User: The target is a polymerase nucleotidyl transferase domain-containing protein from Chroococcales, possibly just one domain of it. The binder is an antibody Fv.

Target sequence: MKNLEEIKAILGQVKSLVKEKYHVSELGIFGDYVKGEVQENSQVNILIDYTEPPSLLDLVDLEYYLSDLLKVKADVISKNGLKGKRRERILSEIIYV

Starting design: VH: QVQLQESGPGLVKPSETLSLTCTVSGFSIDSRFWHWVRQAPGKGLEWLGVIAHDGLSEYNTPFTSRLTISVDTSKNQFSLKLSSVTAADTAVYYCARLEWRYLDHWGQGTLVTVSS VL: EIVLTQSPDFQSVTPKEKVTITCRASQSVGSYLHWYQQKPDQSPKLLIKHASESASGIPSRFSGSGSGTDFTLTINSLEAEDAATYYCQQSYQLPLTFGQGTKLEIK

Predicted complex (target, then binder):
């Protein structure tokens, strides 16, 4: 089971590719892996922002690419879609890559 | 356990707006991608469109002028509005979740009849 | 848009026989082809994803094969509960499209 530092290292290695291919401007990790609450079924929660809106199939492909790379299911969510207290909570715990 | 459930009026008059809501339980709508698919009685499946939690959406070409898909993350719901309906829009409407390019969870479907 | 053409449209089948359903795409979809089962008055249920991968909980008698433009769903030793309509669906590009369906009935 990978830990946060391993996940950061892996994402750091592909950060430039992800930013260029998917027009991502920010890439961060949040949730169980950041809070030290990882369980067997935990997913890696990844927050993105973008310079231009990606297509929906691009987002699907990004999620699949990162999941395969990390060997654990990744959930990719957009910063622009976060509202209210959920936004505040996630941004307070985010670790940018 | 992920579950999707469609709701809305089963009868809509011609030229009015068809409005449906999909309620998602057991999973947060702010992840994955959420679709509407319909099936006219005795016919095949027709994809209508998709929405992500941030409002990014894409619609099947015949519907771009009449279809709006929206999302309400606070209610864990997404919705469909189809304007100017005719009898050709009579169908069972399904909501579904996209997982890695396939639709892995579907609602039970709701029949909407367009009739005077 | 990508047109998916299934064959046959309809087939009446004896239990325990092998059933083969084909799906042909109007252009290559790679392995982004999925199969769904729909029983009367029910929603579609995912059977095969990415051409050949079984979905969770699907009986081993269901298998898929193919890539590019020609795909096959196989049911080895058909059971009475398999009476349904089967659809292929591509996700290579939007709009997502489905085949016209293949209805299986039990003799």
């Amino acid at each position: 089971m990978k830990n946060l530092e391993e996940i950061k290292a892996i994402l750091g290695q592909v950060k430039s590719l992800v930013k260029e291919k998917y027009h991502v401007s920010e890439l961060g990790i949040f949730g169980d892996y950041v809070k030290g609450e990882v369980q067997e079924n935990s997913q890696v929660n990844i927050l993105i922002d973008y310079t231009e809106p990606p297509s929906l199939l691009d987002l699907v492909d990004l999620e699949y690419y990162l999941s395969d790379l990390l060997k654990v299911k990744a959930d990719v969510i957009s910063k622009n879609g976060l509202k209210g207290k959920r936004r505040e909570r996630i941004l307070s715990e985010i670790i940018y890559v | 356990q992920v579950q999707l459930q469609e709701s809305g009026p089963g009868l809509v008059k011609p030229s009015e707006t068809l409005s449906l809501t999909c309620t998602v339980s057991g999973f947060s709508i702010d992840s994955r991608f959420w679709h509407w698919v319909r099936q006219a009685p005795g016919k095949g499946l027709e994809w209508l469109g998709v929405i992500a939690h941030d409002g990014l959406s894409e619609y099947n070409t015949p519907f771009t002028s009449r279809l709006t898909i929206s999302v309400d993350t606070s209610k864990n719901q997404f919705s469909l509005k189809l304007s100017s309906v005719t009898a050709a829009d009579t169908a069972v409407y399904y909501c579904a979740r996209l997982e890695w390019r396939y639709l892995d969870h579907w609602g039970q479907g709701t029949l909407v009849t367009v009739s005077s | 848009e990508i047109v998916l053409t299934q064959s046959p449209d309809f087939q009446s089948v004896t239990p325990k026989e092998k059933v083969t359903i084909t799906c042909r795409a109007s252009q290559s979809v790679g392995s982004y082809l999925h199969w769904y089962q729909q029983k009367p008055d029910q929603s579609p249920k995912l059977l095969i994803k990415h051409a050949s991968e079984s979905a969770s909980g699907i009986p081993s008698r269901f298998s898929g094969s193919g890539s590019g433009t020609d795909f096959t769903l196989t049911i080895n030793s058909l059971e009475a509960e398999d009476a349904a309509t089967y659809y292929c669906q591509q996700s290579y590009q939007l709009p997502l499209t489905f085949g016209q369906g293949t209805k299986l009935e039990i003799k």

What is the site like?

Reply: It combines a hydrophobic helical patch (Leu56, Leu57, Leu59, Val60), a strand from Asp75 to Ser78, and charged residues including Asp61, Glu63, Lys73 and Arg86. All structures and binding outcomes here are computed, not measured.

Target residues carry no prefix, while H: and L: mark the binder's heavy and light chains, each numbered sequentially. Each step edits the template, meaning the best design so far.

User: What happens with H:F33P in CDR-H1 and L:S91F in CDR-L3?

Reply: Predicted binding is reduced. H:Phe33 rests against Leu56, Leu59 and Val60, while L:Ser91 only grazes Leu57. The variant cannot be placed reliably. Proline probably sacrifices that hydrophobic packing, though the added light-chain bulk could also matter.

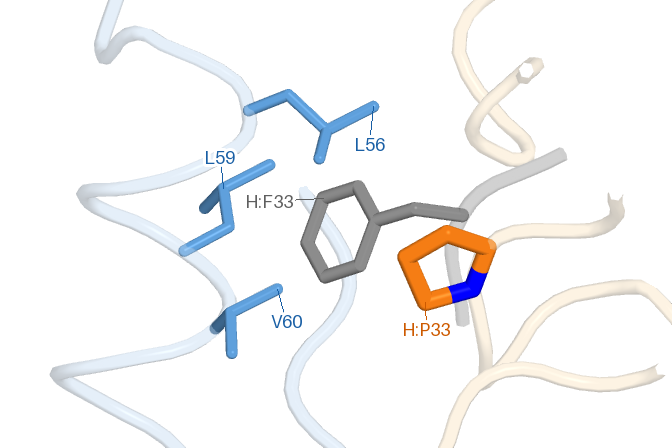
H:F33P beside target Leu56, Leu59 and Val60, with the old side chain gray, the new one orange and target residues blue. These views use one predicted model apiece and draw its polar contacts as dashes; the text follows the consensus of the predictions, so the two can differ.

User: And H:D54L in CDR-H2 with H:W100P in CDR-H3?

Reply: Computed binding goes down. In the template, H:Asp54 hydrogen-bonds to Ser78, and H:Trp100 lies against Tyr64 and Ser67. The new pose is uncertain, but leucine's side chain cannot hydrogen-bond and proline lacks tryptophan's broad ring, so either loss could be responsible.

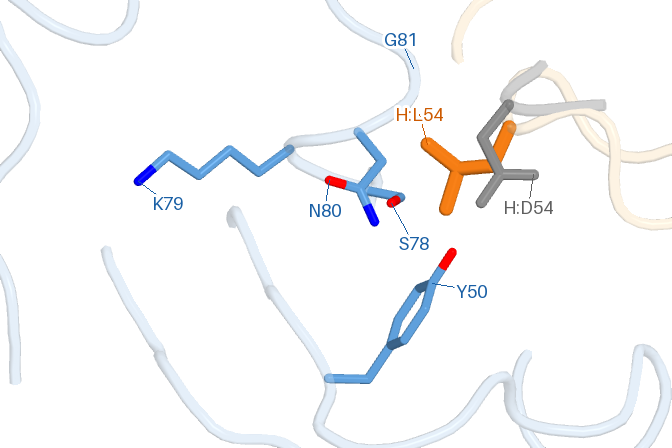
H:D54L, overlaid on the template's pose, with target Tyr50, Ser78, Lys79, Asn80 and Gly81.

User: What about H:L56M in CDR-H2 with H:R101K in CDR-H3?

Reply: This variant is expected to be a weaker binder. H:Leu56 touches target Leu56, and H:Arg101 both contacts Leu57 and forms a salt bridge with Asp61. No dependable pose emerges afterward. Since the edits preserve hydrophobicity and charge, side-chain shape may matter at one or both positions.

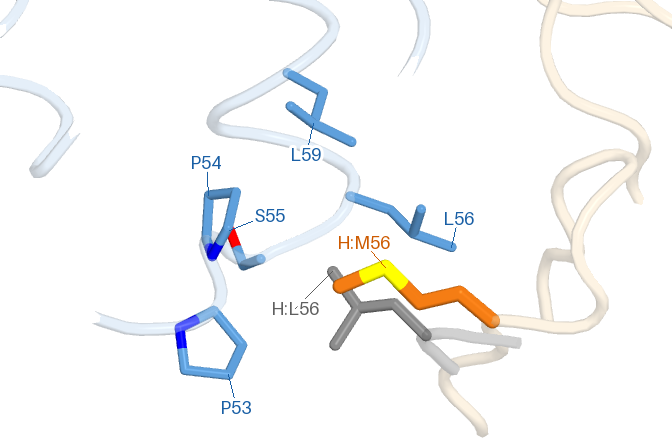
H:L56M with target Pro53, Pro54, Ser55, Leu56 and Leu59.

User: What does L:S91P do?

Reply: Predicted binding is essentially unchanged, so the template stays. Serine and proline both merely brush Leu57, suggesting that neither contributes much.

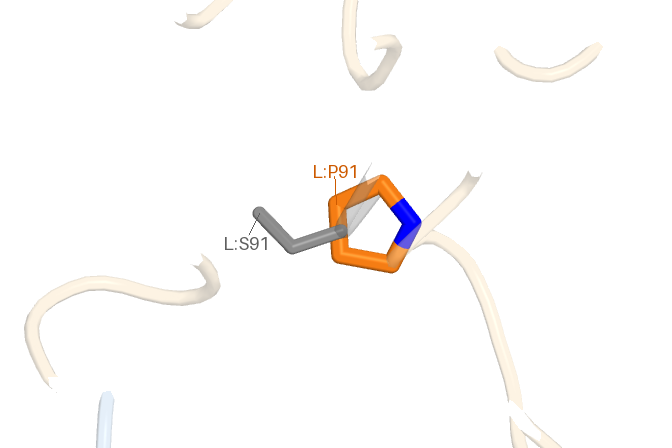
L:S91P, with no target residue near enough to draw.

User: How about H:S28R in CDR-H1?

Reply: Computed binding holds about level, and the edit is not kept. Serine scarcely reaches Arg86, whereas arginine brings a like charge close to it. Meanwhile, H:Ser31 gains packing against Asp75, perhaps offsetting some repulsion.

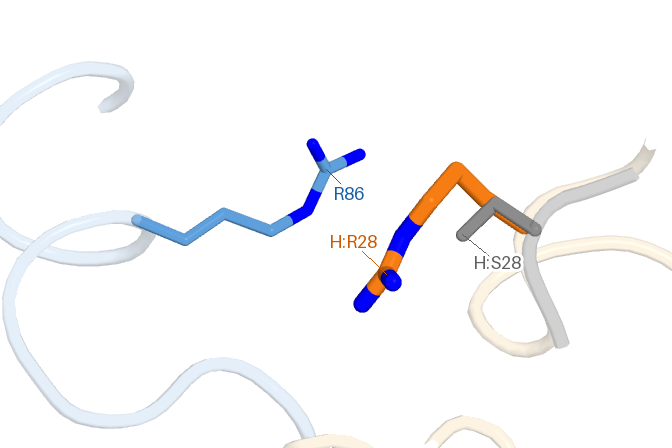
H:S28R with target Arg86.

User: And H:S31F in the same loop?

Reply: Predicted binding stays much the same, so serine remains. Its hydrogen bond to Asp75 gives way to a ring lying against Asp75 and Ile77, apparently an even trade.

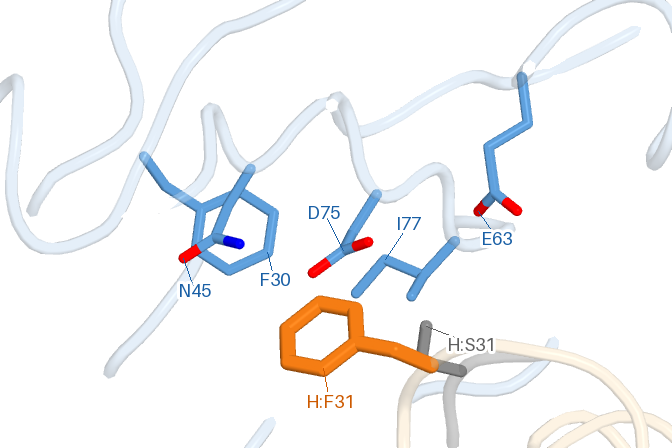
H:S31F with target Phe30, Asn45, Glu63, Asp75 and Ile77.

User: What comes of H:R32G in CDR-H1 with H:S57K in CDR-H2?

Reply: Predicted binding is improved, and both edits enter the template. H:Arg32 forms salt bridges with Glu63 and Asp75 but sits near the positive Lys73, while H:Ser57 skims Leu56. Neither replacement makes a lasting contact, although H:Ser31 gains packing against Asp75. Relieving repulsion or crowding may outweigh the lost salt bridges, but this step does not separate the two edits.

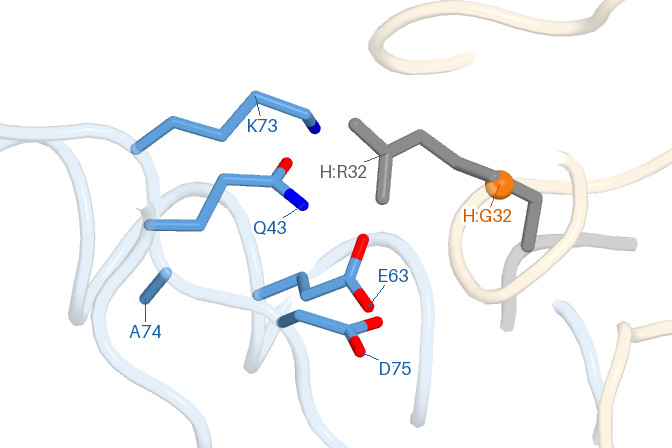
H:R32G with target Gln43, Glu63, Lys73, Ala74 and Asp75.

User: What about H:H53D in CDR-H2 with L:L94F in CDR-L3?

Reply: Computed binding goes down, so the pair is dropped. H:His53 nestles against Ile77, whereas aspartate instead forms a salt bridge with Arg86. L:Leu94 contacts Leu57, and phenylalanine reaches Leu56 too. Losing the Ile77 packing, or placing a charge beside that nonpolar residue, may cost more than the new contacts return.

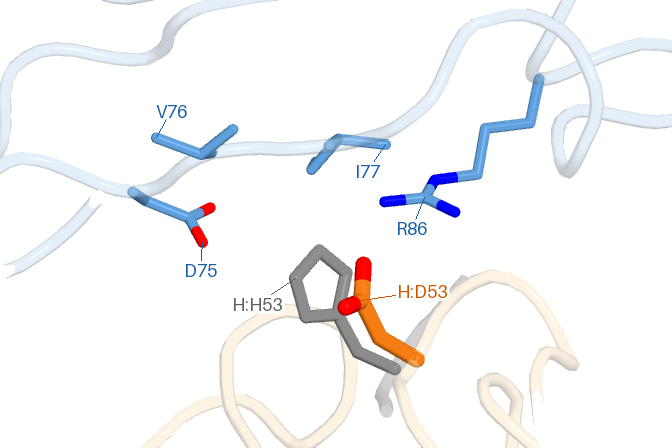
H:H53D with target Asp75, Val76, Ile77 and Arg86.

User: How does H:F33L fare?

Reply: Predicted binding is reduced, and phenylalanine stays. Leucine retains the contacts with Leu56 and Val60 but loses Leu59. Hydrophobicity alone seems insufficient here, as the larger aromatic ring covers more of the patch.

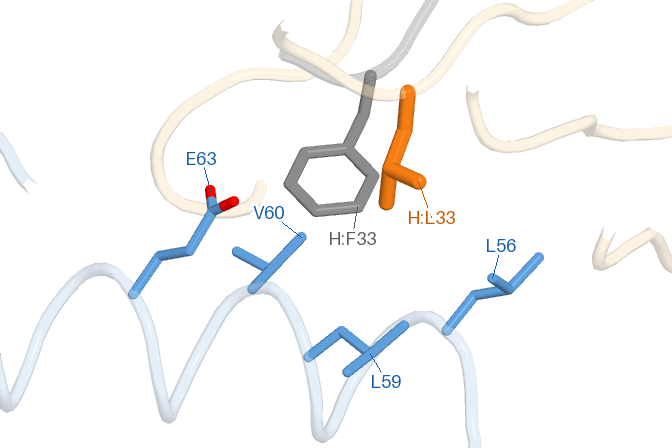
H:F33L with target Leu56, Leu59, Val60 and Glu63.

User: And L:Q93H in CDR-L3?

Reply: There is little change in computed binding, and the template stands. Both side chains only graze Leu57, consistent with a peripheral position.

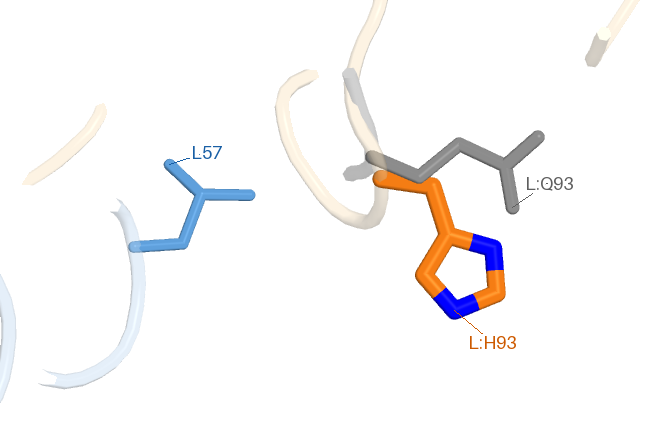
L:Q93H with target Leu57.

User: What does H:I29V in CDR-H1 do?

Reply: This design is expected to be a stronger binder and becomes the template. Neither residue holds a contact with the target. Elsewhere, H:His53 gains a hydrogen bond to the Val76 backbone, and H:Ser31 loses its packing against Asp75. The smaller side chain may let the loop settle differently, though the contacts offer no direct explanation.

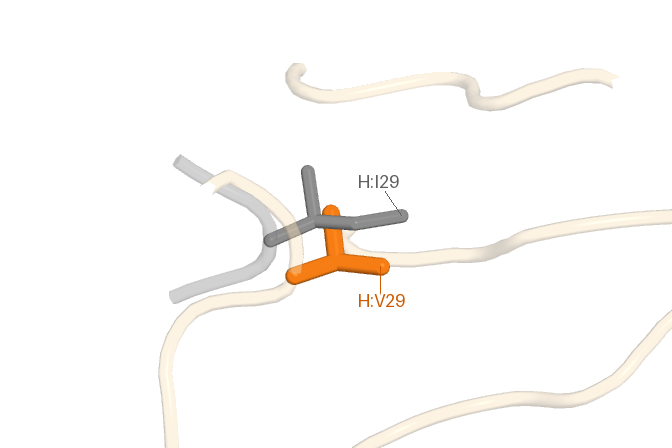
H:I29V, with no target residue within drawing range.

User: How about H:G32L with H:D54K?

Reply: Computed binding goes down sharply, and neither edit is kept. H:Gly32 lies just within reach of Asp75, and H:Asp54 lightly touches Ile77, Ser78, Gly81 and Arg86. The variant has no trustworthy pose. Leucine might crowd the loop, or lysine might be repelled by Arg86.

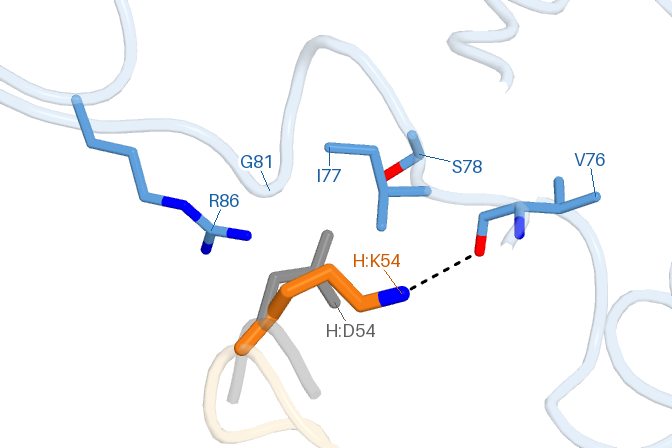
H:D54K with target Val76, Ile77, Ser78, Gly81 and Arg86.

User: What happens when H:L98M in CDR-H3 accompanies L:L94F?

Reply: Computed binding goes up, and both edits are carried forward. Methionine keeps leucine's contact with Val60. L:Phe94 meets Leu56 and Leu57, as L:Leu94 already does in this template. H:Asp54 gains a hydrogen bond to Ser78, while H:His53 loses its bond to Val76.

A closer hydrophobic fit is plausible, but neither edit can take sole credit. L:L94F also appears in the pair with H:H53D, so its partner or the surrounding template seems to matter.

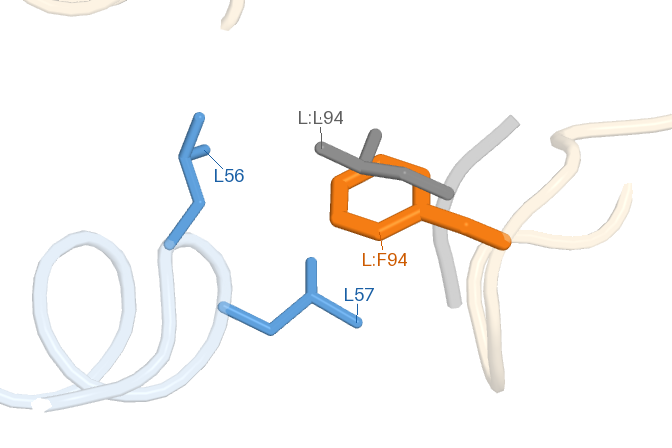
L:L94F with target Leu56 and Leu57.

User: And H:F33V in CDR-H1 with H:V50F in CDR-H2?

Reply: Predicted binding is greatly reduced, leaving the template as it is. H:Phe33 spans Leu56, Leu59 and Val60, with H:Val50 also touching Leu56. Swapping them yields no reliable placement, suggesting that the ring's location matters even when overall composition is preserved.

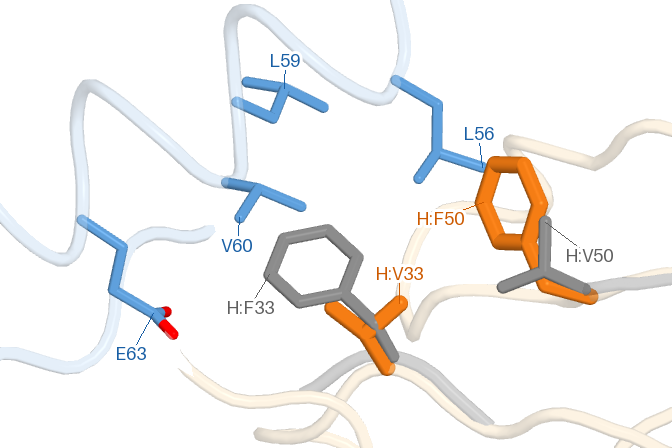
H:F33V and H:V50F, overlaid on the template's pose, with target Leu56, Leu59, Val60 and Glu63.

User: What about H:D30Y in CDR-H1?

Reply: Predicted binding is improved, and the edit joins the template. Aspartate lies against Arg86 and forms a salt bridge with it. Tyrosine gives up the bridge but contacts Ile77, Leu82 and Arg86, and hydrogen-bonds to the Gly81 backbone. Its ring and hydroxyl seem well suited to this mixed nonpolar and polar surface.

Elsewhere, H:His53 gains a hydrogen bond to the Ser78 backbone, H:Asp54 gains one to Tyr50, and H:Leu56 reaches Pro53. H:Met98 loses its Val60 packing, and H:Trp100 loses a hydrogen bond to Asp61.

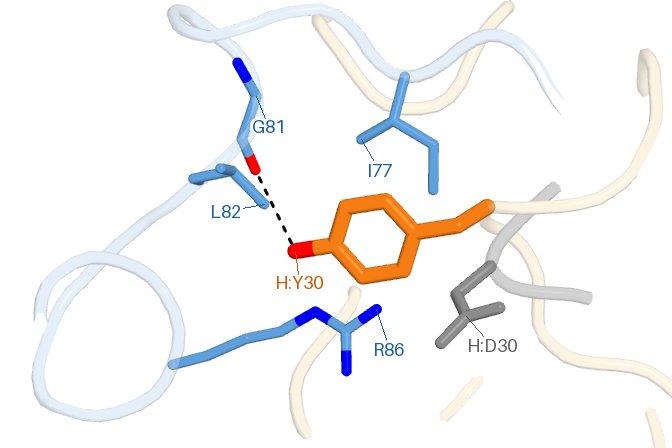
H:D30Y with target Ile77, Gly81, Leu82 and Arg86.

User: Which design is best overall?

Reply: The one carrying H:I29V, H:D30Y, H:R32G, H:S57K, H:L98M and L:L94F. It is expected to be a much stronger binder than the starting design, and its interface is modelled with confidence.

Final design: VH: QVQLQESGPGLVKPSETLSLTCTVSGFSVYSGFWHWVRQAPGKGLEWLGVIAHDGLKEYNTPFTSRLTISVDTSKNQFSLKLSSVTAADTAVYYCARMEWRYLDHWGQGTLVTVSS VL: EIVLTQSPDFQSVTPKEKVTITCRASQSVGSYLHWYQQKPDQSPKLLIKHASESASGIPSRFSGSGSGTDFTLTINSLEAEDAATYYCQQSYQFPLTFGQGTKLEIK

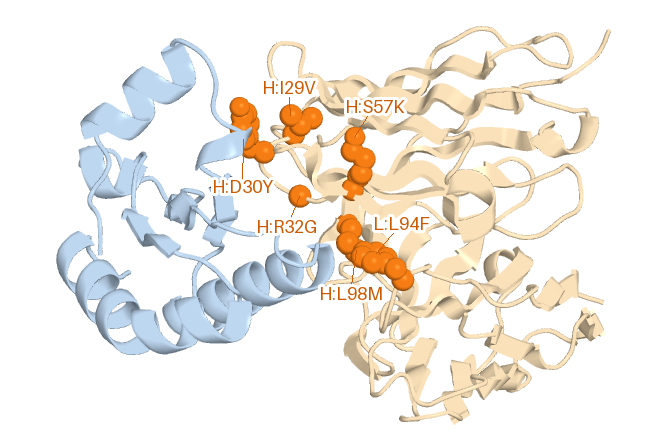
The final complex, with the target pale blue, the binder pale orange and side chains that differ from the start as orange spheres.

User: So what does this target want from a binder?

Reply: The predictions favor hydrophobic coverage of the helical patch, centered on the ring of H:Phe33 and supported by H:Val50, H:Leu56 and L:Phe94. Around the strand, they favor side chains that both pack and hydrogen-bond: H:Tyr30, H:His53 and H:Asp54. The best design also keeps H:Trp100 against Tyr64, pairs H:Glu99 with Lys73 and H:Arg101 with Asp61, and has the smaller H:Val29 and H:Gly32 in CDR-H1.

They disfavor shrinking H:Phe33. Paired edits suggest, less certainly, avoiding bulk at H:Val50 or H:Gly32 and leaving H:His53, H:Asp54, H:Trp100 and H:Arg101 in place. An extra salt bridge is no guarantee of better predicted binding here, where close packing can count for more.